# Mutating a nanobody against a bacterial SRPBCC family protein

The target, a bacterial SRPBCC family protein: MLVTVTTELPCTVELAGDVVRSSRLLVHVYWPLLVFRPVDPPELPVTWRVEDYLVTMRLLGLVPLGRQTISISFPTTTPDRLLLRDNGSGQLLRRWDHLITIEPGSRPGRTRYTDRIDVEAGRFTVVAWAFAHMLYRWRQRRWRHLAARDFAPISAPRRDGPTGTGTSPTGRT

The starting nanobody: EVQLVESGGGLVQAGGSLRLSCVASGITFDMFYMAWYRQPPGNERDWVATILGKSTFYADSVKGRFTVSRDNAKNTLYLQMNSLEPEDTATYYCWDDNNKIWGQGTLVTVSS

The predicted pose of the binder on its target:
């Protein structure tokens, strides 16, 4: 079943196209409805590559939804249209094929952002479809809030310091 | 096996300028998402600037004075620092978040 949700972002197409490649953006915009934990590789890349990423998901951080594969690709991009695809799948969600389209908005400095999701969950497909409508409207609201703040919450890379430093706030020597 | 080497630090008077360089070397590296940090003497390491694709982000304390840029042909990240103030005195590090590595750091001292 197909879900298509569109919004306008208060940012340039170039900025939206750059930040959509950030894994921190994905984590931020789904929170708190879906919470992800990386499995393989053991950490998400800072910037998405054309690879498969195994994660676990929790609904509201509480209900385990099992393992999901995030399968990233960048379909053919035109000068005025950027595409990012997550052709996701898992045992519970047999198909969660997500296409992001980023295009010029109503005027310069505005971006038209579209989420298109093709979902299949066997007997639960209608429920998953209804949930996707709610989830991506929430996700797009969070996108608008980030864009209005020039993506400040995700503009700095990691704050957890150098490798293996659990509690170092700035990588103090 | 990626390595980051910063250079361009030194002593400069307040109001002066410096350009820091961070050269990346190794078999494979991706300069799409890189950052500059600084550690003032006796203090925590603070975020300074980020480059993400063509987009740049700055800490409020350096906005309008510092500019981050990249030369992919030379595998080099730059930090142009203008209108330097004594509080900009720190060891400056580049950070490659993809490989989770720091450079060695380069000391910048701004005298009043």
């Amino acid at each position: 079943m197909l879900v298509t949700v569109t919004t306008e972002l208060p940012c340039t197409v170039e900025l939206a196209g750059d930040v959509v490649r950030s894994s921190r953006l994905l984590v931020h915009v789904y929170w708190p409805l879906l919470v992800f934990r990386p499995v393989d590789p053991p950490e998400l890349p800072v910037t998405w590559r054309v690879e498969d990423y195994l994660v676990t998901m929790r609904l509201l951080g509480l209900v385990p939804l099992g393992r999901q594969t995030i399968s990233i690709s960048f379909p053919t991009t035109t000068p005025d249209r950027l595409l990012l695809r997550d052709n996701g799948s898992g045992q519970l969600l047999r198909r969660w094929d997500h296409l992001i389209t980023i295009e010029p908005g109503s005027r310069p400095g505005r971006t038209r952002y579209t989420d298109r999701i093709d979902v299949e969950a066997g007997r639960f497909t209608v429920v998953a479809w209804a949930f996707a409508h709610m989830l991506y409207r929430w996700r797009q609201r969070r996108w608008r809030h980030l864009a209005a703040r020039d993506f400040a919450p995700i503009s700095a890379p990691r704050r957890d310091g150098p490798t293996g430093t659990g509690t170092s706030p700035t990588g103090r020597t | 096996e990626v390595q980051l080497v910063e250079s361009g630090g030194g002593l400069v008077q307040a109001g002066g300028s410096l350009r820091l360089s961070c050269v990346a070397s190794g078999i494979t590296f991706d300069m799409f998402y890189m950052a500059w940090y600084r550690q003032p003497p006796g203090n925590e390491r603070d975020w300074v600037a980020t480059i993400l694709g063509k987009s740049t982000f700055y800490a409020d304390s350096v906005k309008g004075r510092f500019t981050v840029s990249r030369d992919n042909a030379k595998n080099t990240l730059y930090l142009q620092m203008n209108s330097l103030e004594p509080e900009d005195t720190a060891t400056y590090y580049c950070w490659d978040d993809n490989n989770k590595i720091w450079g060695q750091g380069t000391l910048v001292t701004v005298s009043s």

Residues are numbered sequentially along each chain, not by an antibody scheme. All structures and binding changes here are computational predictions, not experimental observations.

At the starting site, the nanobody's CDR2 loop lies against target helix residues Glu14, Leu15, Asp18, Val19 and Ser155. CDR1 and CDR3 meet the target's loops around Val46 and Pro157, and framework residues add contacts further along the target chain. Each variant mutates the best design so far and is compared with it.

## 1. Tyr33 and Leu52

Up, down or flat: how do tyrosine 33 to phenylalanine and leucine 52 to isoleucine together affect predicted binding?

Down. In CDR1, Tyr33 rests on target Val46 and Pro157 and hydrogen bonds to the backbone of Ile154, a bond phenylalanine's ring cannot make. In CDR2, Leu52 lies against target Asp18 and Val19, and isoleucine moves its branch nearer the backbone. The variant cannot be placed reliably on the target, and neither mutation can be singled out.

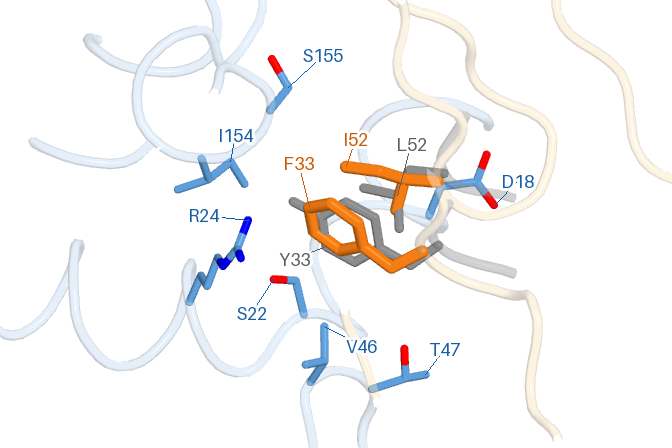
Tyrosine 33 to phenylalanine and leucine 52 to isoleucine, with old side chains gray, new ones orange and target residues, including Asp18, Val46 and Ile154, blue. In every panel, a dashed line is a polar contact in that particular model; the text goes by what most predictions agree on, which may be fewer bonds.

## 2. Tyr33 and Phe57

Does pairing tyrosine 33 to phenylalanine with phenylalanine 57 to histidine improve predicted binding?

No, it falls sharply. Phe57 in CDR2 covers target Leu15 and Ser155. Histidine is more polar and may suit the leucine less, but Tyr33's hydroxyl goes too, and no dependable pose emerges to separate the effects.

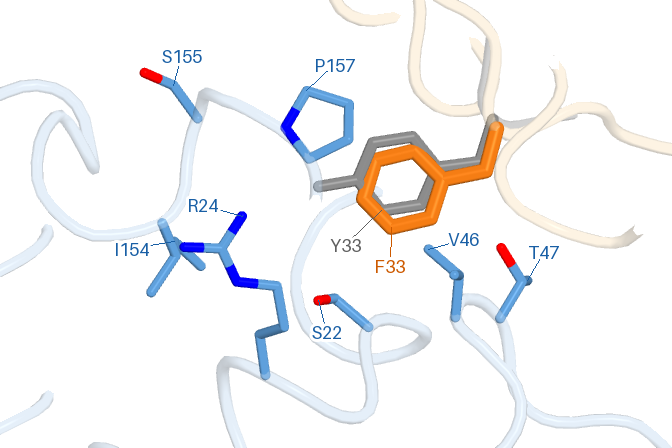
Tyrosine 33 to phenylalanine, laid onto the earlier pose, near target Val46, Ile154 and Pro157.

## 3. Tyr33

What is your best estimate: does tyrosine 33 to phenylalanine alone strengthen, weaken or preserve binding?

It weakens it greatly, by this estimate, leaving the pose uncertain. Only the hydroxyl is removed, which suggests that the starting arrangement relies on its bond to target Ile154.

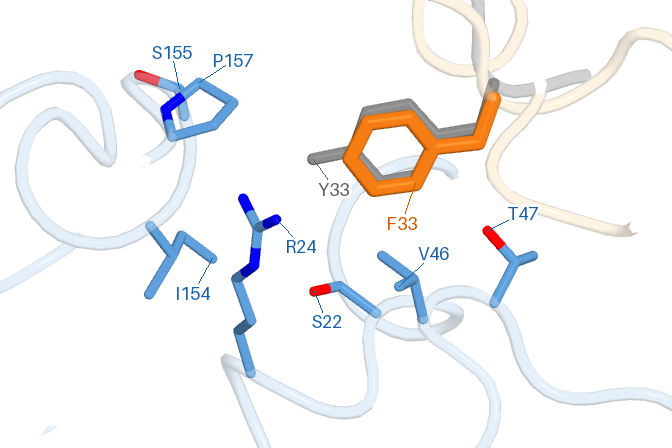
Tyrosine 33 to phenylalanine beside target Val46, Ile154 and Pro157.

## 4. Ser55

Does serine 55 to leucine send predicted binding up or down, or leave it flat?

Down. Ser55 in CDR2 sits against target Asp18 and hydrogen bonds to it through both backbone and side chain. Leucine replaces the hydroxyl with hydrocarbon, probably a poor neighbor for a carboxylate, and no clear placement results.

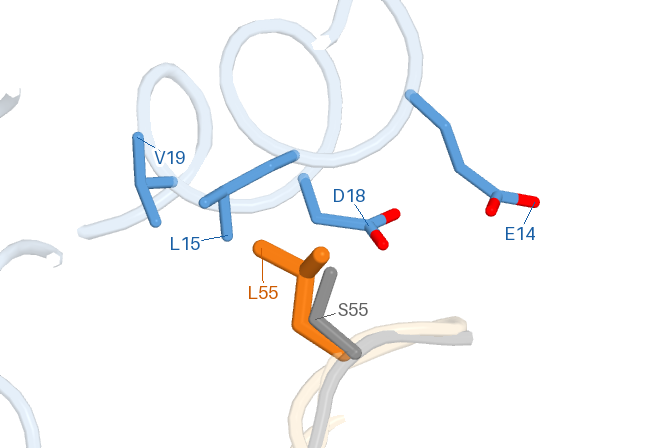
Serine 55 to leucine, laid onto the earlier pose, near target Glu14, Leu15 and Asp18.

## 5. Leu52 and Trp95

Is the nanobody predicted to bind better with leucine 52 to tyrosine and tryptophan 95 to threonine?

No, worse. Tyrosine may crowd target Asp18 and Val19, while threonine removes the broad CDR3 ring that rests on target Pro157. With the pose unresolved, either could be responsible.

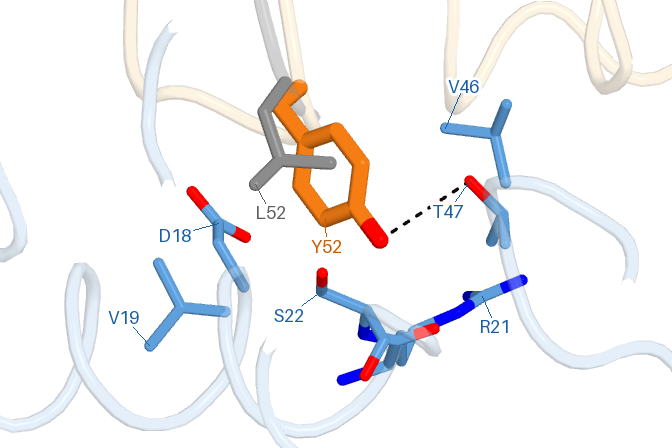
Leucine 52 to tyrosine near target Asp18, Val19 and Arg21.

## 6. Lys54 and Phe57

Would you expect lysine 54 to isoleucine with phenylalanine 57 to glutamate to strengthen, weaken or preserve binding?

The prediction is a large weakening, with no trustworthy pose. Lys54 in CDR2 lies along target Glu14, and its backbone bonds to Asp18. The pair removes a positive charge and adds a negative one near this acidic helix, while giving up the ring over target Leu15. Any of these could contribute.

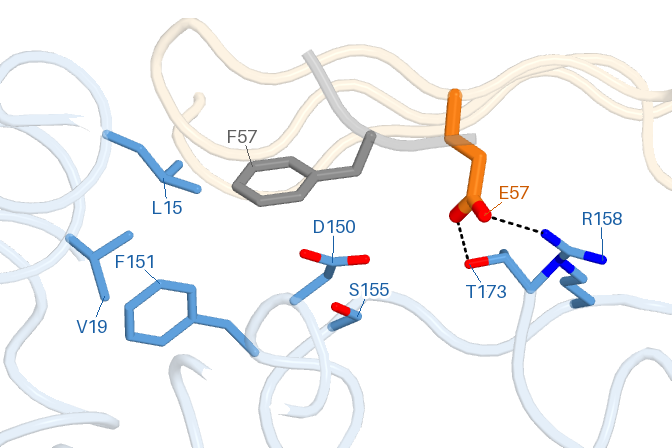
Phenylalanine 57 to glutamate near target Leu15, Asp150 and Ser155.

## 7. Leu52 and Asp97

Up, down or flat: what do leucine 52 to isoleucine and aspartate 97 to glutamate do to predicted binding?

Up, and this becomes the best design so far. Asp97 in CDR3 touches target Val46 and Pro157. Glutamate, one carbon longer, keeps Val46, leaves Pro157 and forms a salt bridge with target Arg24. Ile52 keeps target Asp18 but loses Val19.

The pose shifts as well. The nanobody's Phe32 now touches target Asp18. Its Tyr33 leaves target Pro157 and hydrogen bonds to Arg24, and its Tyr37 trades a bond to the target's Arg158 backbone for contact with Pro162. The salt bridge is a plausible source of the gain, but the two mutations are not separated.

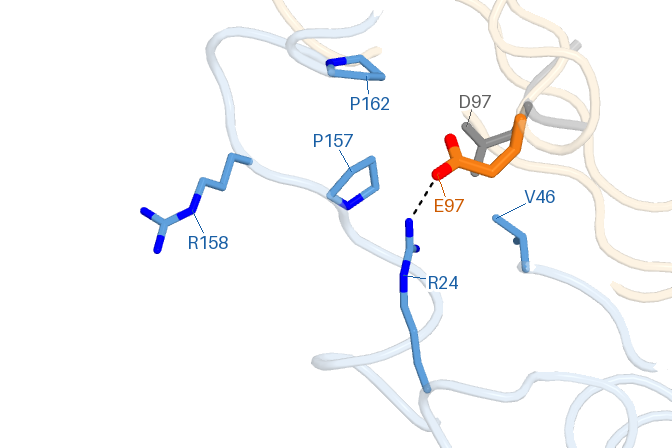
Aspartate 97 to glutamate near target Arg24, Val46 and Pro157.

## 8. Ser55 and Asn98

With Ile52 and Glu97 carried forward, do serine 55 to lysine and asparagine 98 to leucine improve predicted binding?

No, it drops steeply, and the placement is unreliable. Asn98 in CDR3, which starts out bonded to target Arg49, now hydrogen bonds to the backbone and side chain of Thr47. Leucine's side chain cannot do that. Lysine could in principle pair with target Asp18, but may be too long to replace serine.

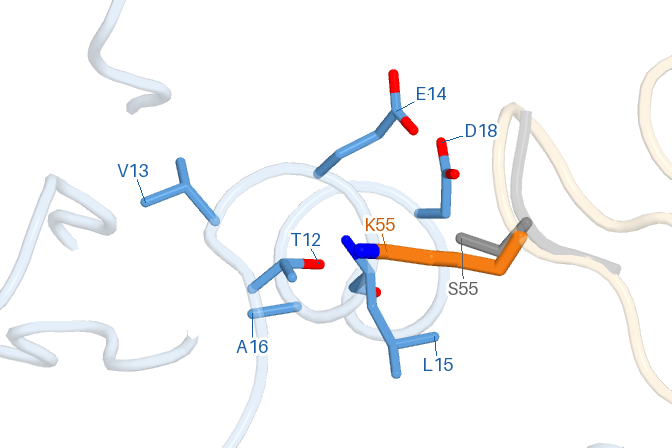
Serine 55 to lysine, laid onto the earlier pose, near target Glu14, Leu15 and Asp18.

## 9. Ser55

By your estimate, does serine 55 to phenylalanine strengthen, weaken or preserve binding?

It weakens it markedly in the model, which finds no convincing pose. A large nonpolar ring replaces the hydroxyl bonded to target Asp18, so both crowding and the missing bond may matter.

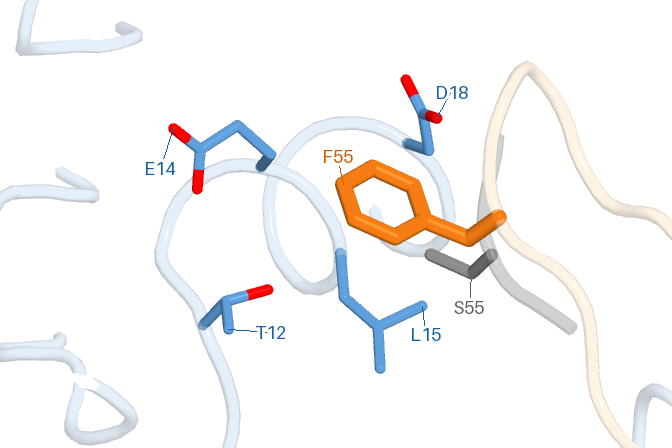
Serine 55 to phenylalanine beside target Glu14, Leu15 and Asp18.

## 10. Ser55

Is predicted binding up, down or flat with serine 55 to tyrosine?

Far down, again without a settled pose. Tyrosine has a hydroxyl but holds it at the far end of a ring. Target Asp18 seems to need that group close to the nanobody's backbone.

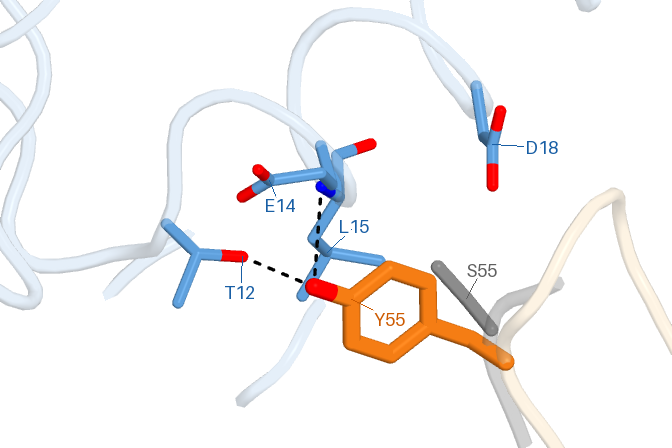
Serine 55 to tyrosine beside target Glu14, Leu15 and Asp18.

## 11. Thr50

Does threonine 50 to asparagine make the nanobody bind better in the model?

No, much worse. Thr50 in CDR2 hydrogen bonds to the backbone of target Ser155. Asparagine can also form hydrogen bonds, but its different reach and shape may not fit. The pose is too uncertain to tell.

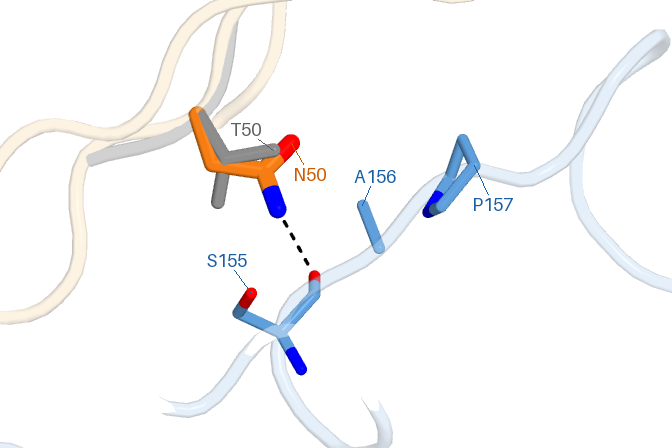
Threonine 50 to asparagine beside target Ser155, Ala156 and Pro157.

## 12. Trp95 and Asn98

Should tryptophan 95 to phenylalanine with asparagine 98 to alanine strengthen, weaken or preserve binding?

They weaken it greatly, by this estimate. In the shifted pose Trp95 rests on target Pro162 and Gly164, whereas the smaller Phe95 keeps no consistent contact. Ala98 loses the bonds to target Thr47 and only grazes Val46 and Arg49. The nanobody's Glu44 no longer sits near the like-charged target Asp160, but that relief apparently cannot offset the two CDR3 losses.

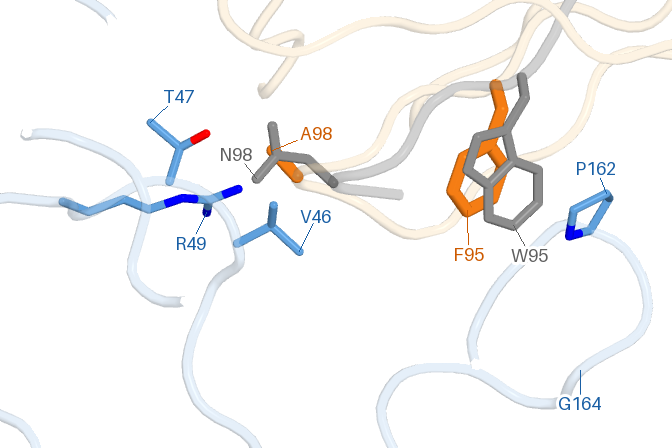
Asparagine 98 to alanine and tryptophan 95 to phenylalanine, with target Thr47, Arg49, Pro162 and Gly164.

## 13. Tyr33

Up, down or flat: where does tyrosine 33 to valine take predicted binding?

Sharply down, with no reliable placement. Tyr33 here lies on target Val46 and hydrogen bonds to Arg24 and the Ile154 backbone. Valine's side chain cannot form those bonds and is probably too short to fill the ring's space.

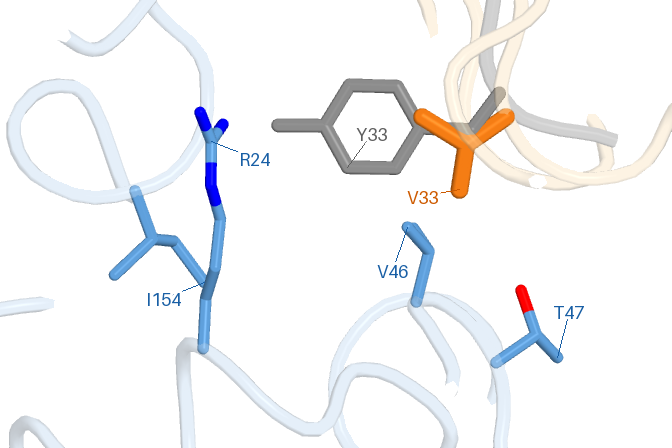
Tyrosine 33 to valine near target Arg24, Val46 and Ile154.

## 14. Phe32 and Ser55

Do phenylalanine 32 to leucine and serine 55 to glycine raise predicted binding?

No, it falls a long way. Phe32 in CDR1 spans target Asp18, Arg21 and Thr47, and leucine offers them no flat face. Glycine removes Ser55's hydroxyl and may loosen CDR2. The pose is indeterminate, and so is each mutation's share.

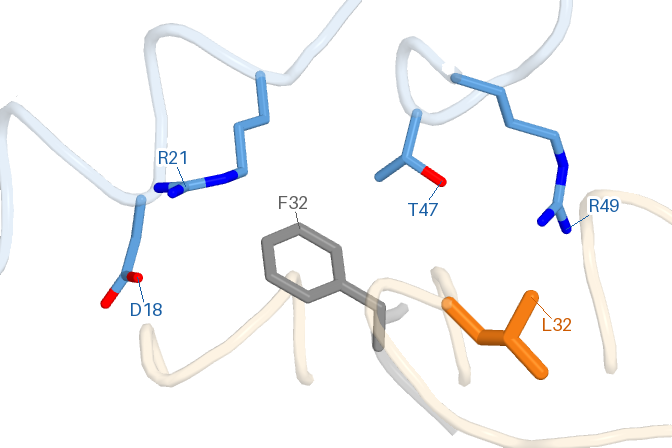
Phenylalanine 32 to leucine near target Asp18, Arg21 and Thr47.

## 15. Lys54

What would you estimate for lysine 54 to valine: stronger, weaker or unchanged binding?

Weaker, by this estimate. Val54 keeps the backbone bond to target Asp18 but loses contact with Glu14. Two like-charge pairings also disappear: nanobody Glu44 with target Asp160, and nanobody Lys100 with target Arg24. The decline despite this suggests that lysine's length or charge is useful beside the acidic helix.

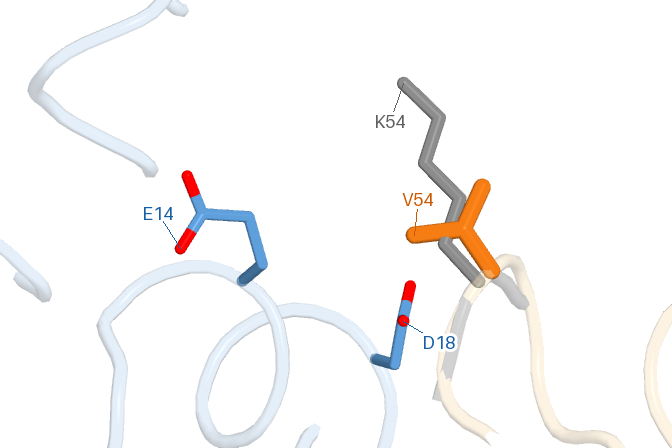
Lysine 54 to valine beside target Glu14 and Asp18.

## 16. Tyr33

With Ile52 and Glu97 present, is predicted binding up, down or flat for tyrosine 33 to phenylalanine?

Up, making this the best design so far. Phe33 stays on target Val46 and gives up the bonds to Arg24 and Ile154. In the framework, Tyr37 gains contact with target Pro157 and Trp102 with target Pro169, while the nanobody's Asp46 loses a salt bridge to target Arg159.

The same mutation is strongly unfavorable in variant 3. Perhaps Glu97's hold on target Arg24 makes the hydroxyl dispensable and lets the framework settle closer, though the contacts do not fully explain the reversal.

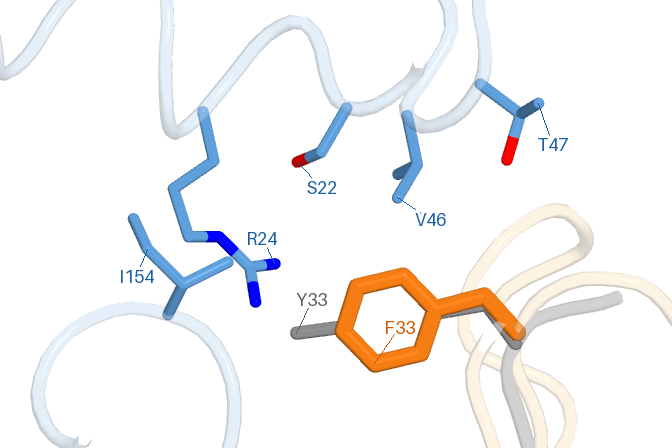
Tyrosine 33 to phenylalanine near target Arg24, Val46 and Ile154.

## 17. Phe33

With Phe33 carried forward, does phenylalanine 33 to asparagine improve predicted binding?

No, it is much worse, and no dependable pose remains. A small polar amide replaces the ring on target Val46. Together with the valine result, this suggests that the position needs aromatic bulk.

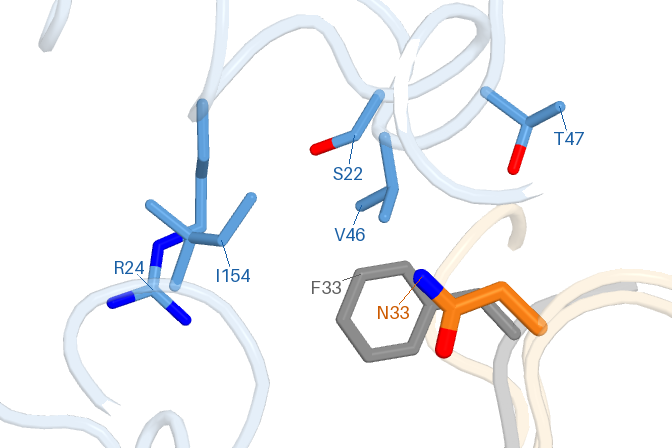
Phenylalanine 33 to asparagine near target Arg24, Val46 and Ile154.

## What this target wants from a binder

The best design overall is variant 16: EVQLVESGGGLVQAGGSLRLSCVASGITFDMFFMAWYRQPPGNERDWVATIIGKSTFYADSVKGRFTVSRDNAKNTLYLQMNSLEPEDTATYYCWDENNKIWGQGTLVTVSS

It carries tyrosine 33 to phenylalanine, leucine 52 to isoleucine and aspartate 97 to glutamate. It is predicted to bind far better than the starting nanobody, with moderate confidence in the modelled interface.

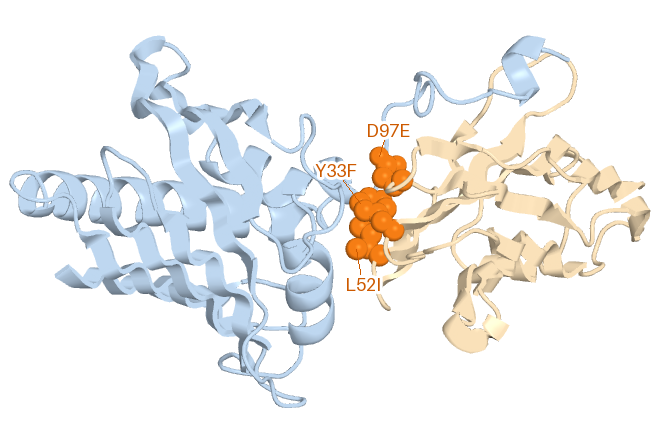
The whole final complex, with the target pale blue, the nanobody pale orange and the side chains that differ from the start as orange spheres.

In CDR2, the predictions favor short hydroxyl side chains: Ser55 for target Asp18 and Thr50 for the target's Ser155 backbone. They also favor the long, positive Lys54 along target Glu14. Glu97, reaching target Arg24, is favored in combination with Ile52.

Position 33 does best with an aromatic ring on target Val46: tyrosine in the starting arrangement, phenylalanine once Ile52 and Glu97 are present. The nanobody's Phe32, Phe57, Trp95 and Asn98 look worth keeping, though each is changed only alongside another mutation. They supply rings for target Arg21, Leu15 and Pro162, and an amide for Thr47. Framework Tyr37, Trp47, Tyr93 and Trp102 add aromatic contacts with the target's prolines, but are untested.

The predictions argue against bulky side chains at 55, small ones at 33, valine at 54 and asparagine at 50. They also warn against assuming that a mutation's effect survives a shift in pose.